# Designing a minibinder against a Planobispora siamensis Hpt domain-containing protein

Target sequence: FQTSVSLCSRLSGICRAPHLLDPVIIEELRETGATFTDRILPRYLRTASQTAAAIRLAAARCDMAELARLAHTLRGSSGTLAGTVLSGTCADLEQAANDGDRVAAAALAIAVEQQTYATCQALRATFTPSTG

Starting minibinder: KKKKKKKRRLRRKKRRLLRELIEFRAYFALYWQEQYLNNRPNSVIEEDDDEAFDDKFEERFRRFFKRFGLPPLPPGFDDPDAFRDMIRKILKKV

Computed backbone of the complex, before any changes:
């Protein structure tokens, strides 16, 4: 596993799932038990994907107020679930939208969508048990 | 011997409180995100009743913070740094 992750890292960021998540927060979440894995995490995975899609639509429409609101909410939920890299990018997007910086907001919206997908994959890998 | 047993019991109590606080924060971060979505998804409820789960979870949450004299959604609950400060304050009351 670590060897496979190392190889992906050498290919410039294609598979950077482990460092997308804050390990201190992951350990805290592991201690909460079955409610997190059975109820909270699946809702995050669905809702984060929908929010990232809404962010791309808002960016395409240049709806800066909606973009800021969506970025704000994804920032909060992602940071809570250890997705601190995605949370930081969402904070940058929220700021760019509030500043009316359409060029930065468009670029950050793309980054948010890509990081949302990668963060969700990392969370699935972290908390999905290996069922035999 | 009495001191060691009391210290272990306190550590377990603090750990349980911390687990509940982390669970509550994770839940309410999602709840607020779902409320702000422009186009709420149609609910897929055939196996789960999210409304019933939300009601039970909200009752647990309300009871928990009432024990510490806090409102049902304390300020700073959605900010990681403010949340950790709130944890410290609650654990000191134990």
């Amino acid at each position: 596993f670590q060897t496979s992750v190392s190889l992906c890292s050498r290919l410039s960021g294609i598979c950077r799932a482990p460092h997308l998540l804050d390990p201190v927060i992951i350990e805290e979440l592991r201690e909460t038990g079955a409610t997190f894995t059975d109820r909270i995490l699946p809702r995050y995975l669905r809702t984060a994907s929908q929010t990232a899609a809404a962010i791309r639509l808002a960016a395409a429409r240049c709806d800066m107020a909606e973009l800021a609101r969506l970025a704000h909410t994804l920032r909060g939920s992602s940071g809570t679930l250890a997705g601190t890299v995605l949370s930081g990018t969402c904070a940058d997007l929220e700021q760019a939208a509030n500043d009316g910086d359409r060029v930065a907001a468009a670029a950050l919206a793309i980054a948010v969508e890509q990081q949302t997908y990668a963060t969700c994959q990392a969370l699935r890998a972290t908390f999905t048990p290996s069922t035999g | 011997k009495k001191k060691k047993k009391k210290k272990r019991r306190l550590r377990r109590k603090k750990r349980r409180l911390l687990r509940e606080l982390i669970e509550f924060r994770a839940y309410f971060a999602l709840y607020w995100q779902e409320q702000y979505l422009n186009n709420r998804p149609n609910s897929v409820i055939e196996e789960d009743d999210d409304e019933a789960f939300d009601d039970k979870f909200e009752e647990r949450f309300r009871r928990f913070f009432k024990r510490f004299g806090l409102p049902p959604l304390p300020p700073g609950f959605d900010d990681p740094d403010a949340f950790r400060d709130m944890i410290r304050k609650i654990l000191k009351k134990v």

The site on this Hpt domain-containing protein is a helical surface with an acidic edge (Glu28, Glu31), a hydrophobic patch (Phe36, Ile40, Tyr44, Leu81), a basic ridge (Arg39, Arg43, Arg46) and many threonines. The binder lays helix 1 across it, while helix 2 meets the ridge. All structures and binding outcomes here are computed, not measured.

Each variant is built on the working design, the best one so far. Below, target residues are labelled as such, and all others are the binder's.

## R25F + Q33R + P41V

Against the starting design, R25F + Q33R + P41V is predicted to lose heavily on binding. Originally Arg25 rests on target Thr80, and Gln33 hydrogen-bonds to target Thr51 and Ser77. The variant has no reliable pose, but a long, charged arginine may fit poorly between those hydroxyls.

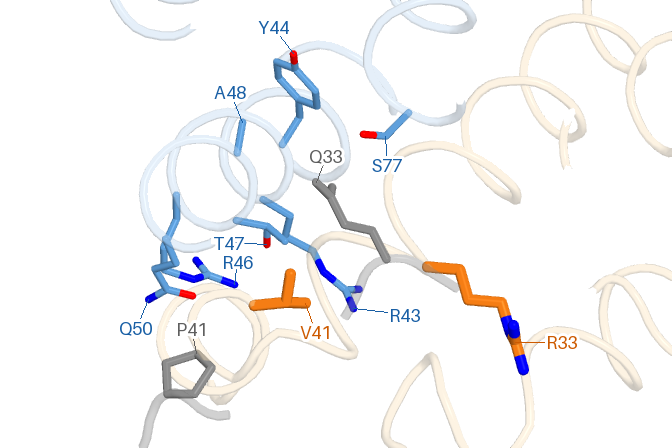
Q33R and P41V laid onto the earlier pose near target Arg43, Thr47 and Ser77, with old side chains gray, new ones orange and target residues blue. These views use one predicted model apiece and draw its polar contacts as dashes; the text follows the consensus of the predictions, so the two can differ.

## I22V + A26R + Y27D

In the I22V + A26R + Y27D variant, the binder's predicted hold is far weaker, and its placement is uncertain. Ala26 normally just reaches target Ile40, Thr80 and Leu81, so arginine plausibly crowds a largely nonpolar spot, though the other substitutions may contribute.

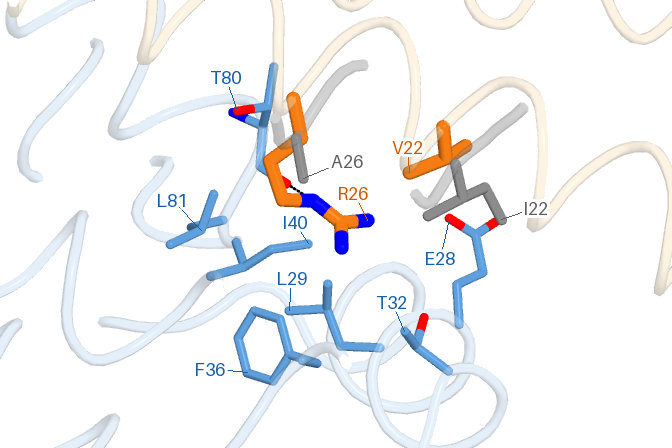
A26R and I22V near target Glu28, Thr32, Ile40 and Leu81.

## I22L + Q33Y + D48Q

Predicted affinity after I22L + Q33Y + D48Q is reduced. Ile22 starts against target Glu28 and Thr32, while Asp48 has no steady partner. With no dependable pose, I can only suspect that tyrosine is too bulky to reproduce Gln33's hydrogen bonds.

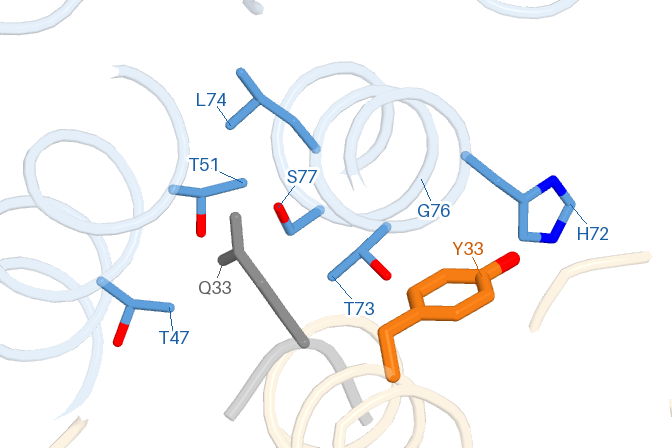
Q33Y among target Thr47, Thr51, Thr73 and Ser77.

## L18Q + E23I + Y31K

The computed effect of L18Q + E23I + Y31K on binding is positive. Where Glu23 hydrogen-bonds to target Thr35, Ile23 settles against target Thr32, Phe36 and Ile40. Gln18 only grazes target Glu28, and Lys31 puts a like charge near target Arg43. Hydrophobic burial at 23 therefore seems the best explanation, although it is not isolated. All three substitutions enter the working design.

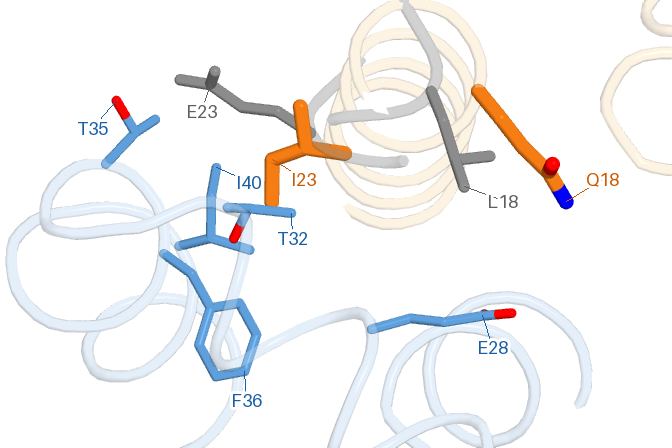
E23I and L18Q with target Glu28, Thr32, Thr35, Phe36 and Ile40.

## I22P + E34I + D49N

Against the working design, I22P + E34I + D49N is expected to lose on binding. Ile34 still touches target Thr47 but cannot keep Glu34's salt bridge to target Arg43, and Asn49 gives up a bridge to target Arg39. Pro22 retains contact with target Glu28, yet may strain helix 1.

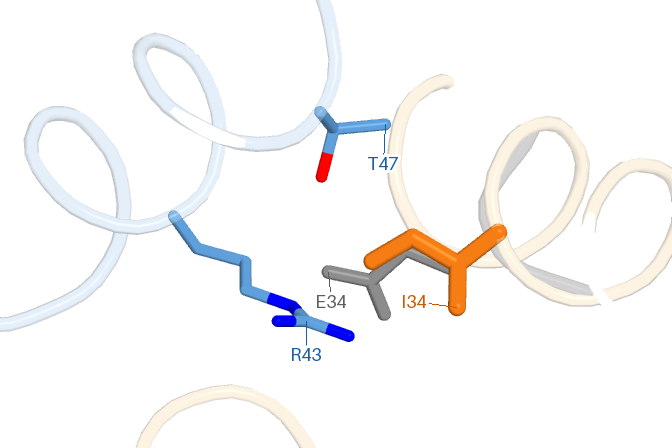
E34I beside target Arg43 and Thr47.

## L30F + E34A + F53Q

With L30F + E34A + F53Q, the modelled hold is much weaker. Phe30 trades target Thr47 for target Leu81, Ala34 has no steady contact, and Gln53 lacks Phe53's packing against target Thr35. Losing the salt bridge at 34 is probably part of the cost.

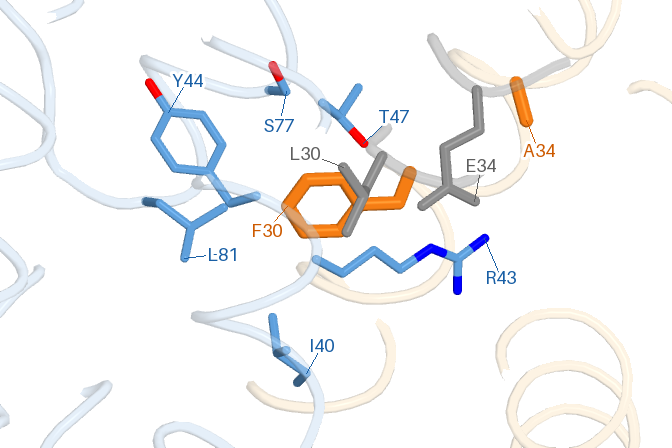
L30F and E34A with target Ile40, Arg43, Tyr44 and Leu81.

## L10K + E34D + R40N

Affinity after L10K + E34D + R40N is expected to fall. The shorter Asp34 still pairs with target Arg43 but no longer packs against target Thr47. Asn40 turns Arg40's salt bridge with target Glu66 into a hydrogen bond. Either could matter, whereas position 10 makes no steady contact.

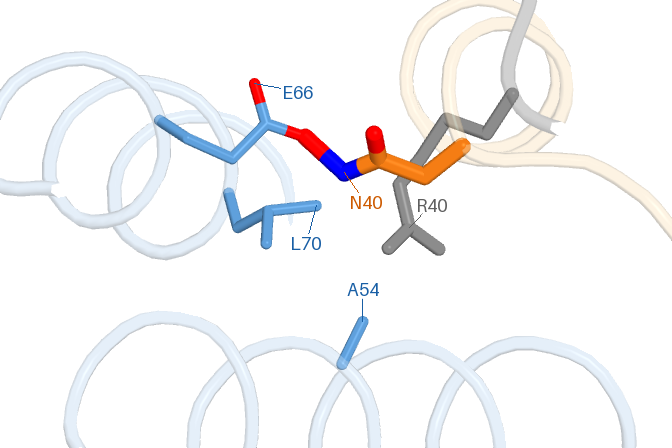
R40N near target Ala54, Glu66 and Leu70.

## I23L + Q33E + D78G

The predicted effect of I23L + Q33E + D78G is about neutral, so the working design stands. Leu23 covers the same hydrophobic patch, and Glu33 keeps the hydrogen bonds to target Thr51 and Ser77, suggesting that similar shapes suffice. Gly78 loses only a glancing contact with target His72.

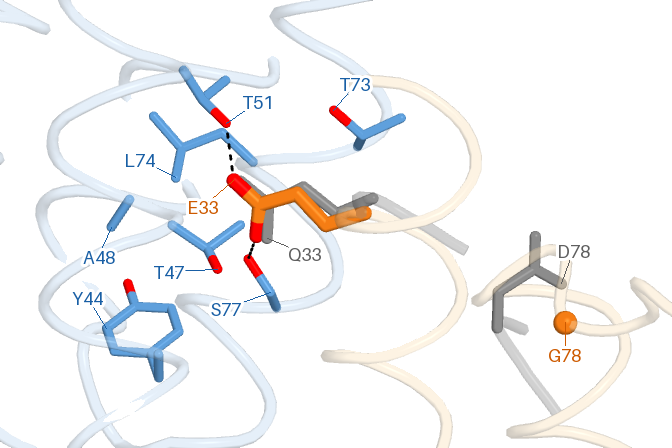
Q33E and D78G with target Thr47, Thr51, Thr73 and Ser77.

## I22R + P80V + F83L

Against the working design, I22R + P80V + F83L is predicted to win on binding by a wide margin. Ile22 packs only against target Glu28. Arg22 lies along target Ile25, Glu28 and Leu29, forms a salt bridge with that glutamate and hydrogen-bonds to the backbone of target Thr80. Its aliphatic stem and charged tip both find partners.

Val80 merely brushes target Arg75 and Gly76, and Leu83 has no steady contact, so Arg22 is the probable driver, though effects on helix 3 remain possible. All three are carried forward.

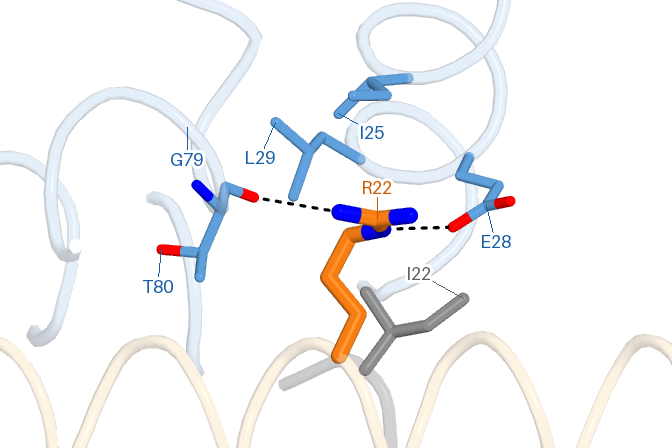
I22R among target Ile25, Glu28, Leu29 and Thr80.

## K31E + E34Q + L37F

In the K31E + E34Q + L37F variant, the predicted hold is far weaker, with no trustworthy pose. Glu31 might seem a good partner for target Arg43, but neutral Gln34 cannot keep the existing salt bridge there. Phe37 may also crowd target Thr51 and Leu70, which Leu37 only skims.

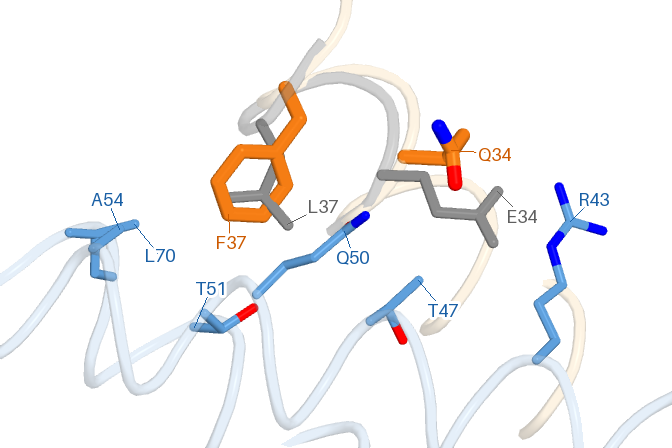
L37F and E34Q near target Arg43, Thr47, Thr51 and Leu70.

## A26S + D50I + D81E

Computed affinity after A26S + D50I + D81E is sharply reduced, and the binder cannot be placed reliably. In the working design, Ala26 sits against target Leu81, Asp50 bridges all three arginines of the ridge, and Asp81 pairs with target Arg75. Removing Asp50's charge looks costly, as does putting a hydroxyl against leucine.

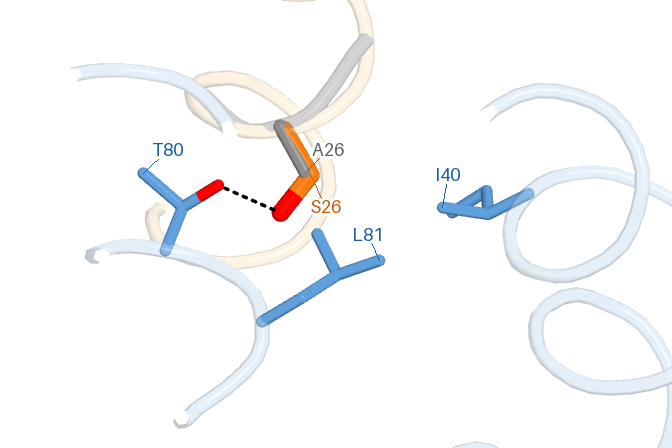
A26S beside target Ile40, Thr80 and Leu81.

## N39E + R40N + D81E

The modelled effect of N39E + R40N + D81E on binding is negative. Asn40 keeps only a hydrogen bond to target Glu66, and Glu81 loses the bridge to target Arg75 despite retaining its charge. Glu39 finds no partner, so weaker charge pairing may explain the result.

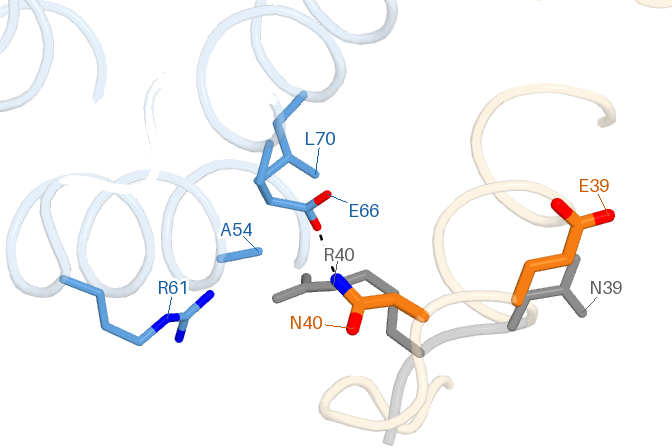
R40N and N39E near target Arg61, Glu66 and Leu70.

## R40Y + F53E + V80Y

Against the working design, R40Y + F53E + V80Y is predicted to bind less well. Tyr40 lets go of target Glu66, while Glu53 stays on target Arg39 but leaves target Thr35. New packing between Tyr80 and target Gly76 apparently does not compensate.

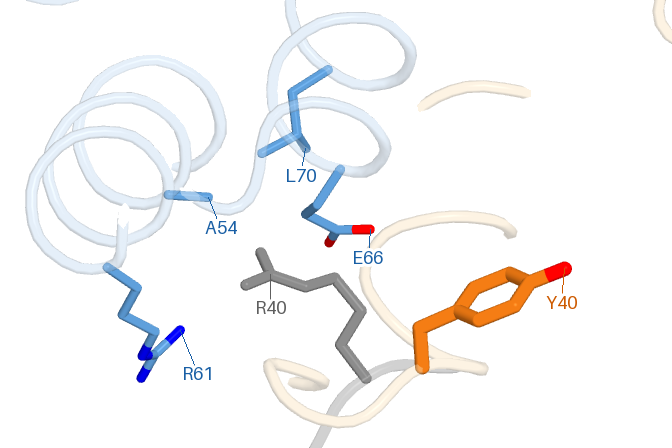
R40Y with target Ala54, Arg61, Glu66 and Leu70.

## E34D + R40H + D48I

With E34D + R40H + D48I, the expected hold is much weaker. Asp34 keeps its bridge to target Arg43 but loses Glu34's packing and its hydrogen bond to target Thr47. His40 hydrogen-bonds to target Glu66 in place of a salt bridge, and Ile48 hardly reaches target Arg46. Length seems to matter alongside charge at 34.

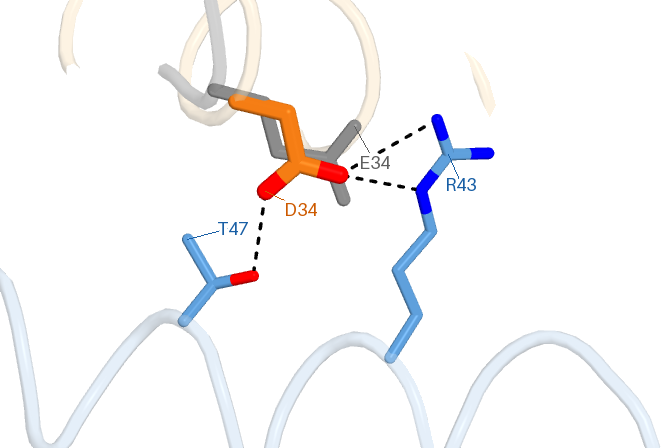
E34D beside target Arg43 and Thr47.

## R19K + I23V + L30A

Predicted affinity after R19K + I23V + L30A is essentially unchanged, and the variant is not kept. Lys19 preserves the salt bridge to target Glu31. Val23 retains target Thr32 but loses target Phe36, and Ala30 still meets target Arg43 and Tyr44. Smaller side chains appear tolerable, perhaps helped by a new bridge from Glu34 to target Arg46.

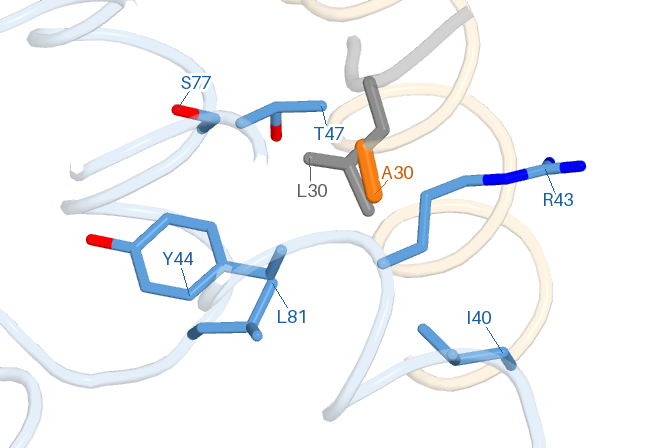
L30A near target Ile40, Arg43, Tyr44 and Ser77.

## R25K + I45A + D54N

The computed effect of R25K + I45A + D54N is roughly neutral, leaving the working design in place. Lys25 loosens the contact with target Thr80, Asn54 gives up a bridge to target Arg43, and position 45 stays off the interface. That bridge may be dispensable because Glu34 engages the same arginine.

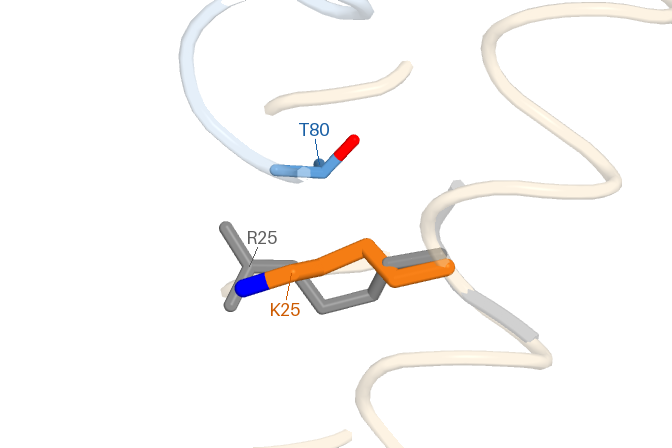
R25K beside target Thr80.

## The design with L18Q + I22R + E23I + Y31K + P80V + F83L

The best design overall has a confidently modelled interface and is predicted to bind far better than the start.

Final sequence: KKKKKKKRRLRRKKRRLQRELRIFRAYFALKWQEQYLNNRPNSVIEEDDDEAFDDKFEERFRRFFKRFGLPPLPPGFDDVDALRDMIRKILKKV

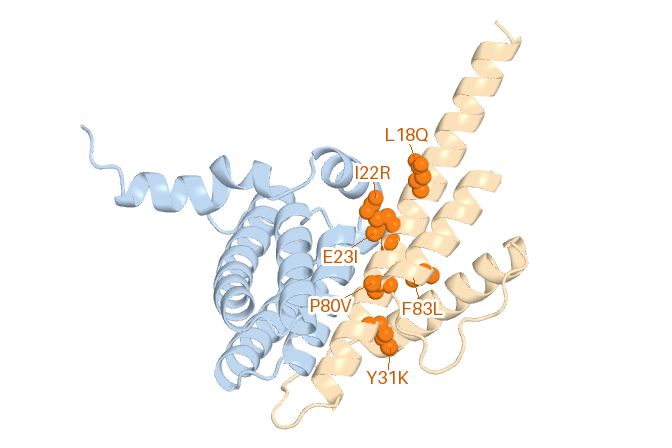
The final complex, with the target pale blue, the binder pale orange and side chains that differ from the start as orange spheres.

## What this target wants

Because substitutions always come in groups, each position's role is an inference. On helix 1, the predictions favor arginine at 22, reaching target Glu28 and the backbone of target Thr80, an aliphatic residue at 23 facing the hydrophobic patch, and alanine at 26. They favor glutamine or glutamate at 33, between target Thr51 and Ser77, and glutamate at 34, spanning target Arg43 and Thr47.

Beyond that helix, they favor complementary charges: Arg40 for target Glu66, Asp50 for the basic ridge and Asp81 for target Arg75. Positions 19 and 25 accept lysine, 30 accepts alanine and 54 accepts asparagine. The predictions argue against bulky or polar residues at 26, arginine or tyrosine at 33, shortening or neutralizing Glu34, and replacing Arg40.